# Nanobody mutations at an acidic site on a Xanthomonadales protein

The target, a cytoplasmic protein from Xanthomonadales (possibly one domain of it), presents a chemically mixed site. Acidic side chains lie among aliphatic and aromatic ones, largely on loops and strands. A binder must therefore cover nonpolar surface without stranding charged groups away from water or a partner. All structures and binding outcomes described here were computed, and none was measured.

Target sequence: MTQVQTRMSRTSELSFNRQALASSQIAVCVYCLKEFQPSRITEWVDEGSGGETALCPFCDIDAVAGFNGEVDSAWVADEHRKQLEYK

Starting nanobody: QVQLVESGGGLVQAGGSLRLSCAASGRTERVKVMGWFRQAPGKEREFVAAIYLKIGITYYADSVKGRFTISRDNAKNTVYLQMNSLKPEDTAVYYCAAGKRLRGYGEMDEYAYWGQGTQVTVSS

Here is the predicted structure of the unmutated complex.
């Protein structure tokens, strides 16, 4: 089976991402679309099983993903669309 | 710890209106979402509406869209539910809830704090 390699691009999911974000080059909020240094993240949701999820430092929504190298803009755009449909 | 106190429930004729209030107090800085759930006798508690406090985005159950409006007054740490065109099936205890994240706003498990509820009774 051919393994799909994210060429060191996306490092995290939108949840349980504190450790991944700590070692990521850049963070992106898929709701407000701002890109920022992971060190700007100051608030986290405790998931209750030892994991934590980032809140965007600009809009406070738990929609932050990490990246190394190039941001995958197609993935970000798709996730953004999902956030707008989350009603 | 966060305390939520609901008010504004009561008895109203079908087609009438009520406005519910929920005042939050205590350590509210980590509260990001406030919402309303309701529970009719013999039924499961169900989602009604939620508001994301920072930017004011609102969410509604399909059964109340167009009739109910959730709003906020951040200066008073209070949210409101304006209920118009009330129907007998809206009869329930209405609970205010507060949560720490937007994701899962319709899921009871995502809300850490709950009020004691206020009765709304809609007569035919």
């Amino acid at each position: 089976m051919t393994q799909v390699q994210t060429r060191m691009s996306r490092t995290s999911e939108l949840s349980f991402n504190r450790q991944a974000l700590a070692s990521s080059q850049i963070a992106v909020c898929v709701y407000c679309l701002k890109e920022f240094q992971p060190s700007r993240i100051t608030e986290w949701v405790d998931e209750g099983s030892g994991g934590e999820t980032a809140l965007c430092p600009f809009c406070d929504i738990d929609a932050v993903a990490g990246f190394n190298g190039e941001v995958d803009s197609a993935w970000v755009a798709d996730e953004h669309r999902k956030q707008l449909e989350y009603k | 710890q966060v305390q939520l106190v609901e008010s504004g429930g009561g008895l109203v004729q079908a087609g009438g209106s009520l406005r519910l209030s929920c005042a939050a107090s205590g350590r509210t800085e980590r509260v990001k979402v406030m919402g309303w759930f309701r529970q009719a006798p013999g039924k499961e508690r169900e989602f009604v509406a939620a508001i994301y406090l920072k930017i004011g985005i609102t969410y509604y159950a399909d059964s109340v869209k167009g009739r109910f409006t959730i709003s906020r007054d951040n200066a008073k740490n209070t949210v409101y539910l304006q209920m118009n065109s009330l129907k007998p099936e809206d009869t329930a205890v209405y609970y205010c809830a507060a949560g720490k994240r937007l994701r899962g706003y319709g899921e009871m498990d995502e809300y850490a704090y709950w009020g004691q509820g206020t009765q709304v009774t809609v007569s035919s």

Residues are numbered sequentially along each chain, not by an antibody scheme. Every mutation was in the nanobody, and each variant was built from and compared with the current lead, initially the starting design.

## 1. K32Y, T58I and R103G

K32 in CDR1 formed salt bridges with target E43 and D60 and lay against L55. T58 in CDR2 grazed target K87, while R103 in CDR3 held target D62 through a salt bridge and backbone hydrogen bonds.

The variant was predicted to bind worse, and it could not be placed reliably on the target. Removing positive charges that faced acidic residues was a plausible cause, although no individual mutation could be blamed.

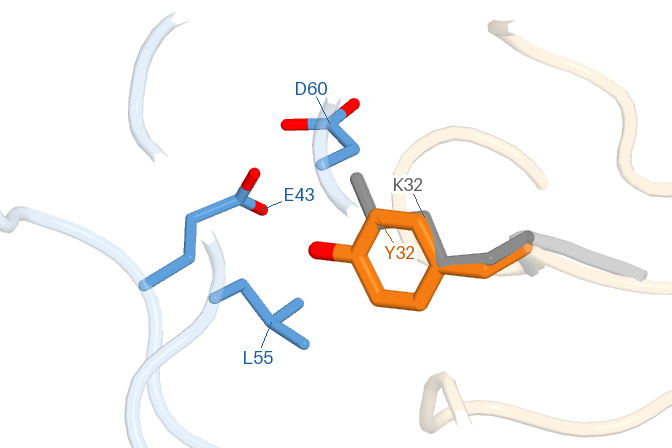
K32Y near target E43, L55 and D60, with the variant laid onto the earlier design's pose (old side chain gray, new one orange, target residues blue). Each close-up shows one of several predicted models, with close polar atoms joined by dashes; the text goes by what most predictions agree on, which may be fewer bonds.

## 2. Y52W, Y59S and G104L

In CDR2, Y52 rested on target D60 and I61 and hydrogen-bonded to the D60 backbone, while Y59 brushed target Y86. G104 in CDR3 bonded to Y86 through its own backbone.

Predicted binding was about the same. W52 kept only the I61 contact, S59 stayed peripheral, and L104 lost the bond to Y86, merely skimming target K87. Binder R103 also lost its main-chain bond to target D62. New contacts, from binder K54 to the target P57 backbone and from binder I55 to target C59, may have offset these losses.

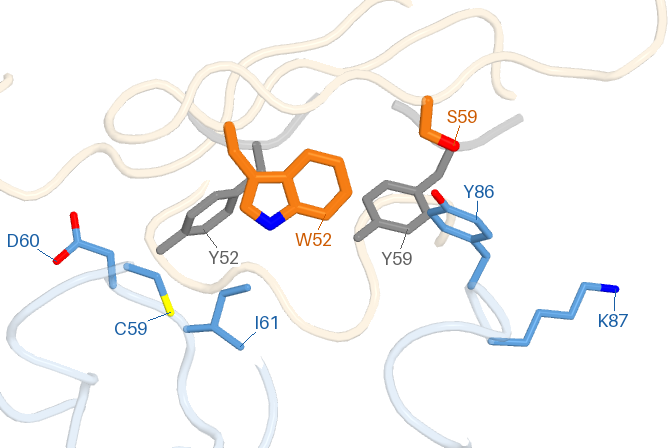
Y52W and Y59S with target C59, D60, I61, Y86 and K87.

## 3. I57V

This mutation shortened I57, a CDR2 side chain that leaned on target Y31. It left predicted binding essentially unchanged. Valine, smaller by a methylene group, hardly reached the ring, which suggested that close packing here contributed little in this design.

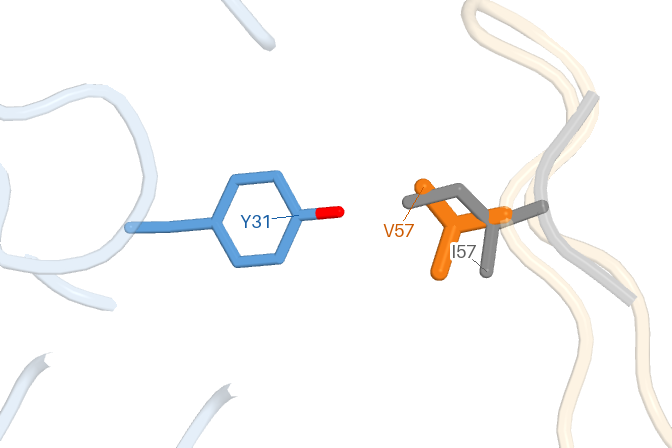
I57V beside target Y31.

## 4. Y59G, L102Y and Y105N

Y59 had only slight contact with target Y86. In CDR3, L102 sat against target I61, and Y105 lay along target Y86 and K87, hydrogen-bonding to their backbones.

The combination was expected neither to help nor to hurt, and the starting design remained the current lead. G59 and N105 made no lasting contact, Y102 rested against K87, and binder R103 lost its main-chain bond to target D62. Either the lost contacts mattered little or opposing effects cancelled.

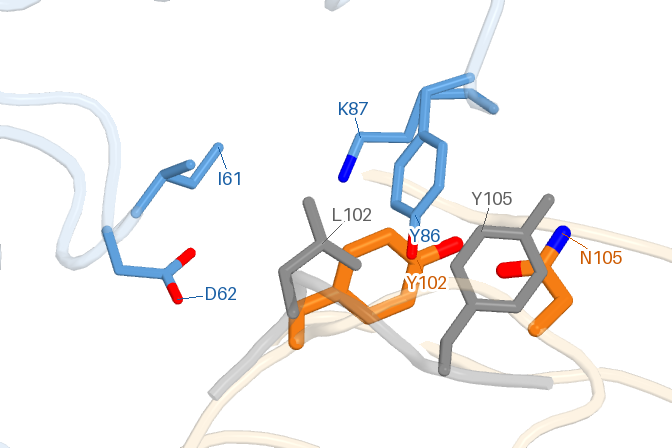
L102Y and Y105N with target I61, D62, Y86 and K87.

## 5. Y52K and R101N

Y52 covered target D60 and I61. R101 in CDR3 lay across target V45 and formed salt bridges with E47 and D62.

This variant was predicted to bind worse and yielded no dependable model of the complex. Asparagine lacks arginine's reach and charge, and lysine would be an awkward partner for nonpolar I61, so either mutation could have contributed.

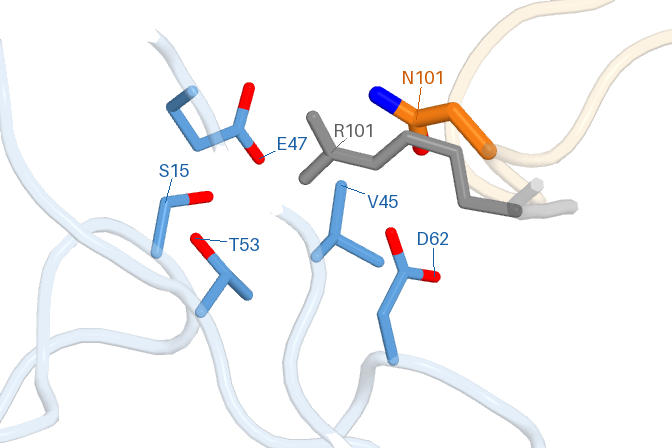
R101N with target S15, V45, E47, T53 and D62.

## 6. R103F

Here the arginine that engaged both the carboxylate and the backbone of target D62 was replaced on its own. The mutation was expected to hurt, and the binding pose became uncertain. A phenyl ring offers neither positive charge nor hydrogen-bond donors, so it probably left D62 poorly satisfied.

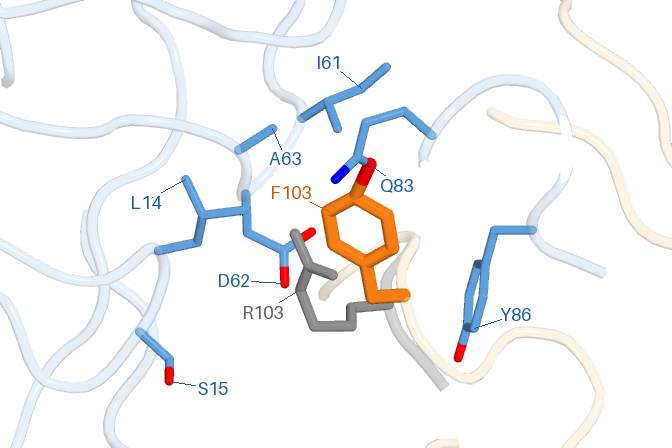
R103F with target L14, S15, I61, D62, A63, Q83 and Y86.

## 7. Y59F and R103V

Y59, at the fringe of target Y86, lost its hydroxyl, while valine replaced the R103 side chain paired with target D62. The variant was predicted to bind worse, with no trustworthy pose. Given the R103F result, the missing arginine was the likelier cause, though Y59F was not tested separately.

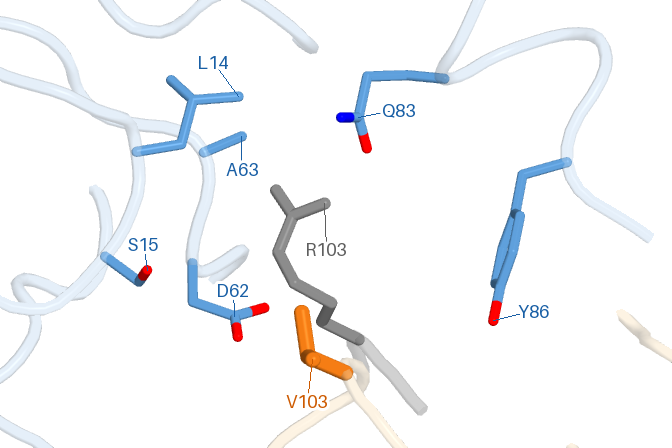
R103V with target L14, S15, D62, A63, Q83 and Y86.

## 8. K100R and R103L

K100 in CDR3 only grazed target V45 and D46, whereas R103 was closely engaged with target D62. Together, the mutations were expected to hurt, and the complex could not be modelled with confidence. K100R preserved charge, so the more probable problem was leucine, which can mimic arginine's hydrocarbon stem but not its charged tip.

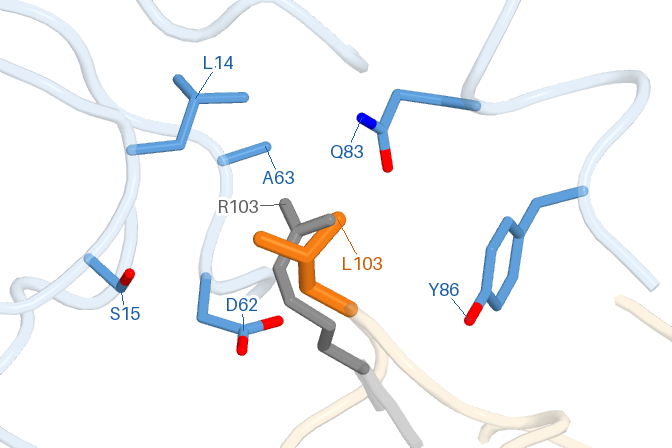
R103L with target L14, S15, D62, A63, Q83 and Y86.

## 9. R30Y and R103Y

Tyrosines replaced R30 in CDR1, which hydrogen-bonded to the backbone of target W44, and R103, the partner of target D62. This design was predicted to bind worse and had no well-defined placement. A tyrosine hydroxyl can donate a hydrogen bond but cannot supply a salt bridge, which may explain the result; the effect of R30Y remained unresolved.

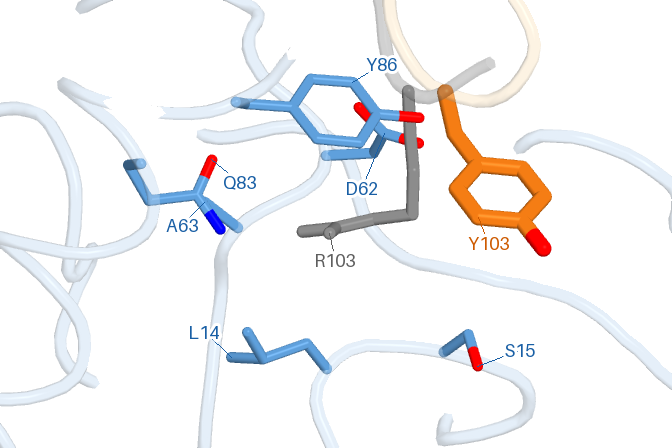
R103Y with target L14, S15, D62, A63, Q83 and Y86.

## 10. T58I, R103S and G104A

T58 lightly touched target K87, R103 held target D62, and the G104 backbone bonded to target Y86. The set was expected to hurt, and no reliable pose emerged. Serine is polar but short and neutral. Every replacement of R103, whether small, aliphatic or aromatic, had accompanied a predicted loss, pointing to a need for its charge and reach.

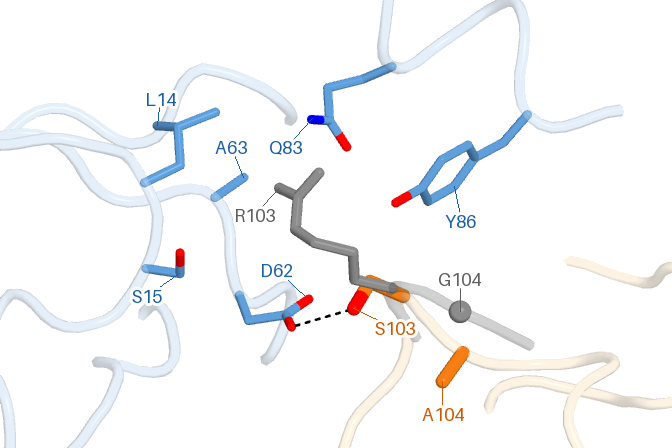
R103S and G104A with target L14, S15, D62, A63, Q83 and Y86.

## 11. R101N and L102M

R101 bridged target E47 and D62 while covering V45, and L102 contacted target I61. The variant was predicted to bind worse, leaving its position on the target unresolved. Because methionine preserves leucine's nonpolar character, suspicion fell mainly on R101N, which variant 5 had also carried.

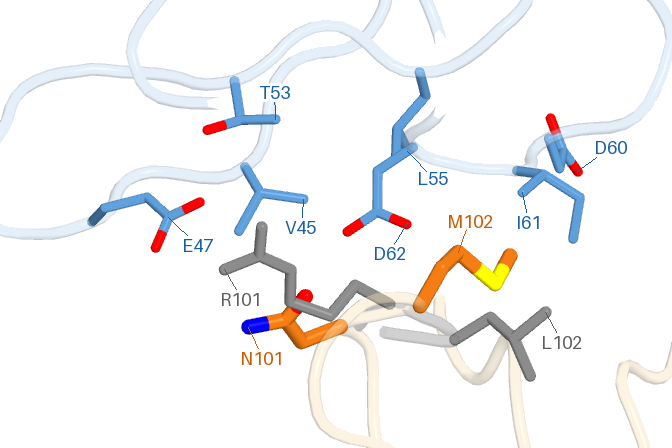
R101N and L102M with target V45, E47, T53, L55, D60, I61 and D62.

## 12. Y105N

Y105, which lay against target Y86 and K87 and bonded to their backbones, was now mutated alone. The variant was predicted to bind far better and became the current lead.

N105 itself made no persistent contact. Elsewhere, binder K54 gained a hydrogen bond to the target P57 backbone and packing against F58, while binder K32 exchanged its salt bridge with target E43 for simple packing. The bonds from binder Y52 to the target D60 backbone and from the R103 main chain to target D62 disappeared.

Releasing the tyrosine may have let the nanobody settle differently, although the contacts did not explain so large a gain. The same mutation had brought no net benefit in variant 4, so its effect appeared to depend on other residues.

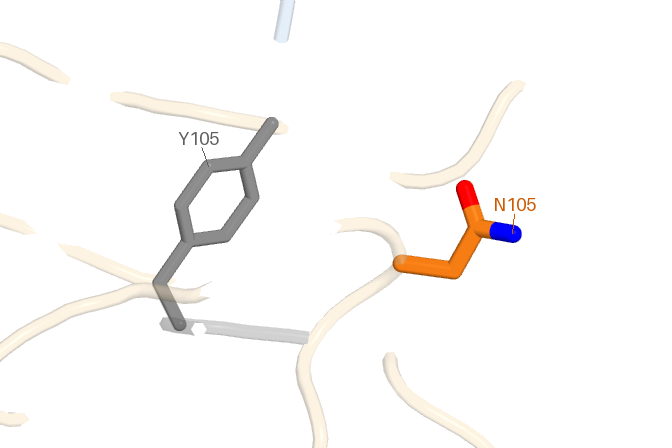
Y105N with the old binder laid onto the new pose, where no target residue is close enough to be drawn.

## 13. L102R

In the current lead, L102 no longer touched the target consistently. With arginine in its place, the nanobody was predicted to bind far worse.

R102 nevertheless lay against target I61 and Y86 and hydrogen-bonded to the side chain and backbone of Q83. Binder K32 regained its salt bridge with target E43 and its contact with L55, but binder K100 lost the salt bridge to E43 and the bond to the W44 backbone that it made in the lead. In this background, accommodating R102 may have disturbed the rest of CDR3.

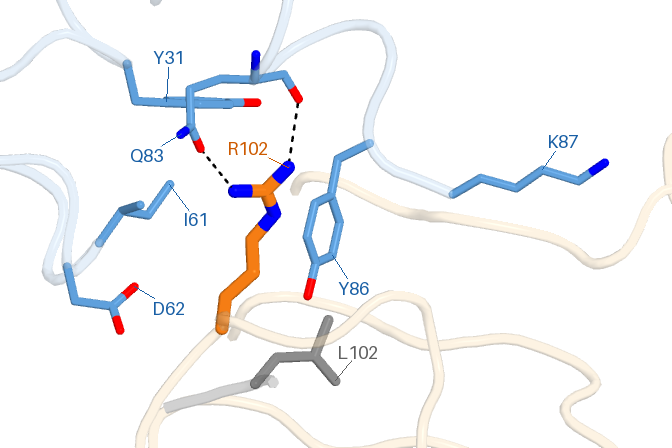
L102R with target Y31, I61, D62, Q83, Y86 and K87.

## 14. K54R, I57R and K100S

K54 in CDR2 bonded to the target P57 backbone, lay along F58 and C59, and paired with D60. I57 contacted target Y31, and K100 engaged target E43 and the W44 backbone.

These mutations were expected to hurt. R54 retained most of the lysine's contacts and added a bond to the F58 backbone, while R57 kept Y31 and reached the target Q83 backbone. S100, however, only brushed target L55, and binder Y52 slipped off D60. Losing the charge and reach at position 100 may have outweighed the new bonds, though that change was not isolated.

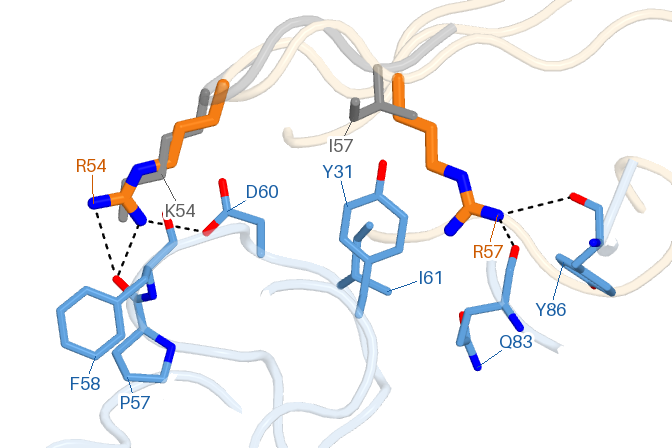
K54R and I57R with target Y31, P57, F58, D60, I61, Q83 and Y86.

## 15. R101Y

R101 still spanned target V45, E47 and D62. Its replacement with tyrosine was predicted to make binding far worse, and no credible pose was obtained. A ring might cover V45 but cannot balance the neighbouring carboxylates. Together with the R101N variants, this suggested that the position needed a long, positively charged side chain.

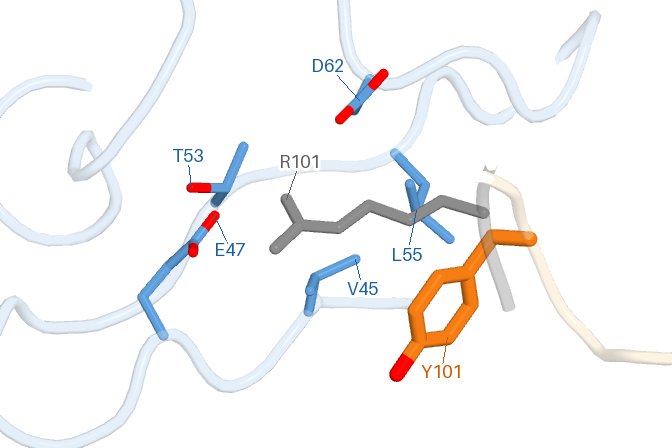
R101Y with target V45, E47, T53, L55 and D62.

## 16. I57L and K100R

These conservative mutations altered I57, against target Y31, and K100, which engaged target E43 and the W44 backbone. The variant was predicted to bind better and was carried forward as the current lead.

L57 maintained the Y31 contact. R100 kept the lysine's interactions and added packing against target V45, while binder K32 recovered its salt bridge with E43. Arginine's broader tip plausibly suited this acidic strand edge, but the gain belonged to the pair of mutations.

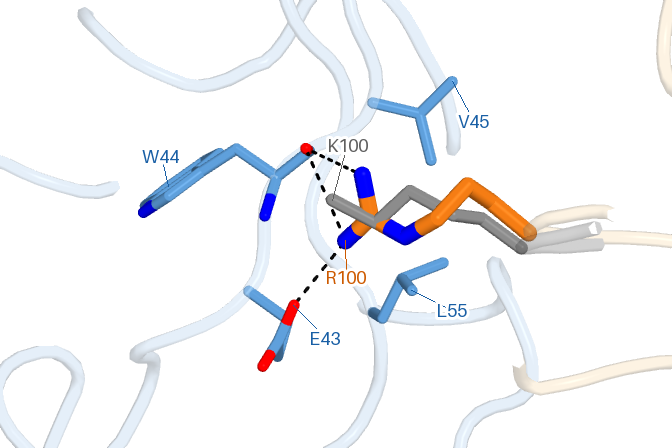
K100R with target E43, W44, V45 and L55.

## 17. N105Y

N105, which had no stable contact with the target, was returned to tyrosine. The reversion was expected to hurt greatly.

Y105 recovered its packing and backbone bonds with target Y86 and K87. Binder Y52 bonded to the backbones of target D60 and I61, and binder L102 again met I61. Meanwhile, binder K54 lost its contacts with target P57 and F58, and binder K32 no longer nestled against E43. This largely mirrored variant 12, suggesting that Y105 favored a poorer arrangement in these backgrounds despite its own contacts.

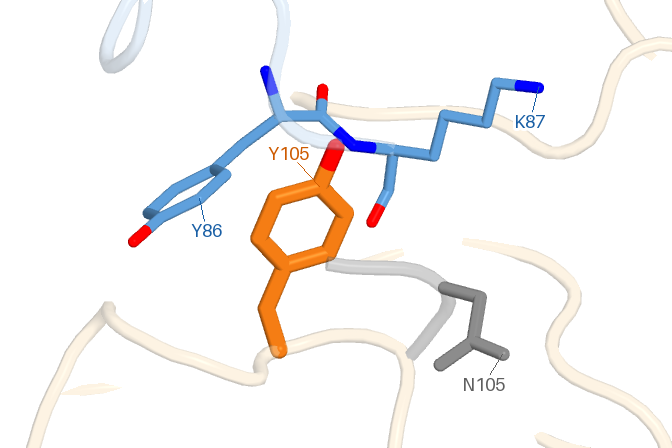
N105Y near target Y86 and K87, with the old binder laid onto the new pose.

## 18. Y52I, L102R and N105Y

In the current lead, Y52 rested on target D60 and I61, L102 touched target Y86, and N105 made no regular contact. The combined variant was predicted to bind better and became the current lead, although L102R and N105Y had each been strongly unfavorable alone.

I52 contacted I61, R102 lay against I61 and Y86 while bonding to target Q83, and Y105 covered Y86 and K87 without its former backbone bonds. Binder K32, I55 and R103 gained packing against target L55, I61 and D62, respectively. Binder R100 and R101 lost their salt bridges with E43 and D62, respectively, and binder Y59 left K87.

The smaller I52 may have made room for R102 near I61 and allowed Y105 to coexist with the bond from binder K54 to target P57. Y52I was never tested alone, so this remained an inference.

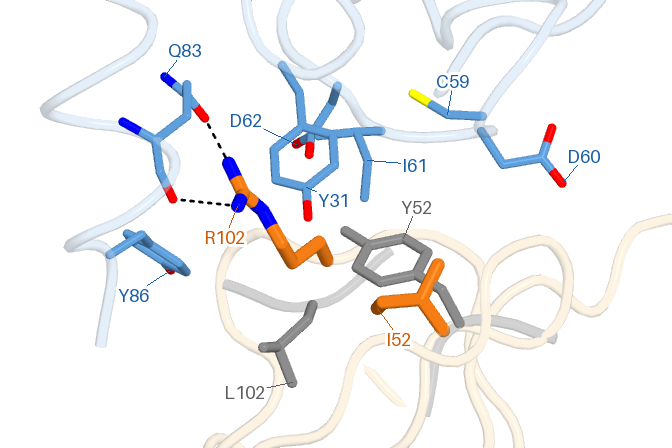
L102R and Y52I with target Y31, C59, D60, I61, D62, Q83 and Y86.

## The resulting design

Variant 18 was the best overall, with a confidently modelled interface, and was predicted to bind far better than the start. It carried Y52I, I57L, K100R and L102R, with position 105 back at tyrosine.

Final nanobody: QVQLVESGGGLVQAGGSLRLSCAASGRTERVKVMGWFRQAPGKEREFVAAIILKIGLTYYADSVKGRFTISRDNAKNTVYLQMNSLKPEDTAVYYCAAGRRRRGYGEMDEYAYWGQGTQVTVSS

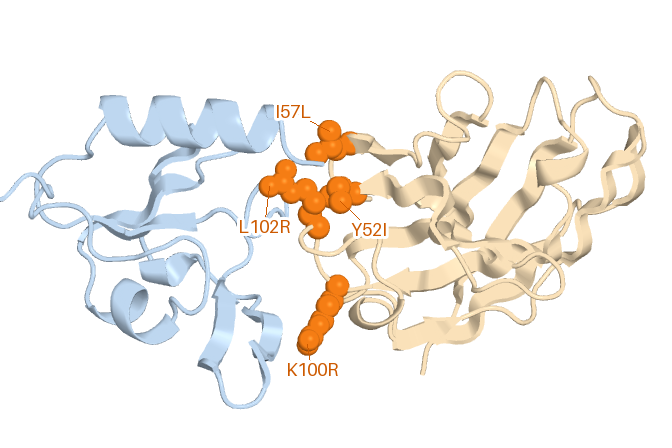
The final complex, with the target pale blue, the binder pale orange and side chains that differ from the start as orange spheres.

## What the predictions favor at this site

The predictions most clearly favored long, positively charged side chains facing the target's acidic residues. Binder R101, against target V45 and E47, and R103, against target D62, appeared to carry the interface: every neutral replacement tried accompanied worse predicted binding. Binder K32 paired with target E43 and D60, K54 followed the target loop from P57 to D60, and R100 covered V45, though evidence for these came from contacts and combined mutations.

Around those charges, the favored design placed aliphatic I52, I55 and L57 over target I61, C59 and Y31. Binder R102 reached target Q83, G104 bonded to Y86, and Y105 covered Y86 and K87. Framework K65 remained near target K87, an untested like-charge pairing.

Positions 52, 102 and 105 are best treated as a group, since R102 and Y105 were favored only together and alongside I52. The predictions argued against removing the arginines at 101 and 103, adding R102 or Y105 singly to the asparagine-105 designs, and judging a mutation solely by the contacts of its own side chain.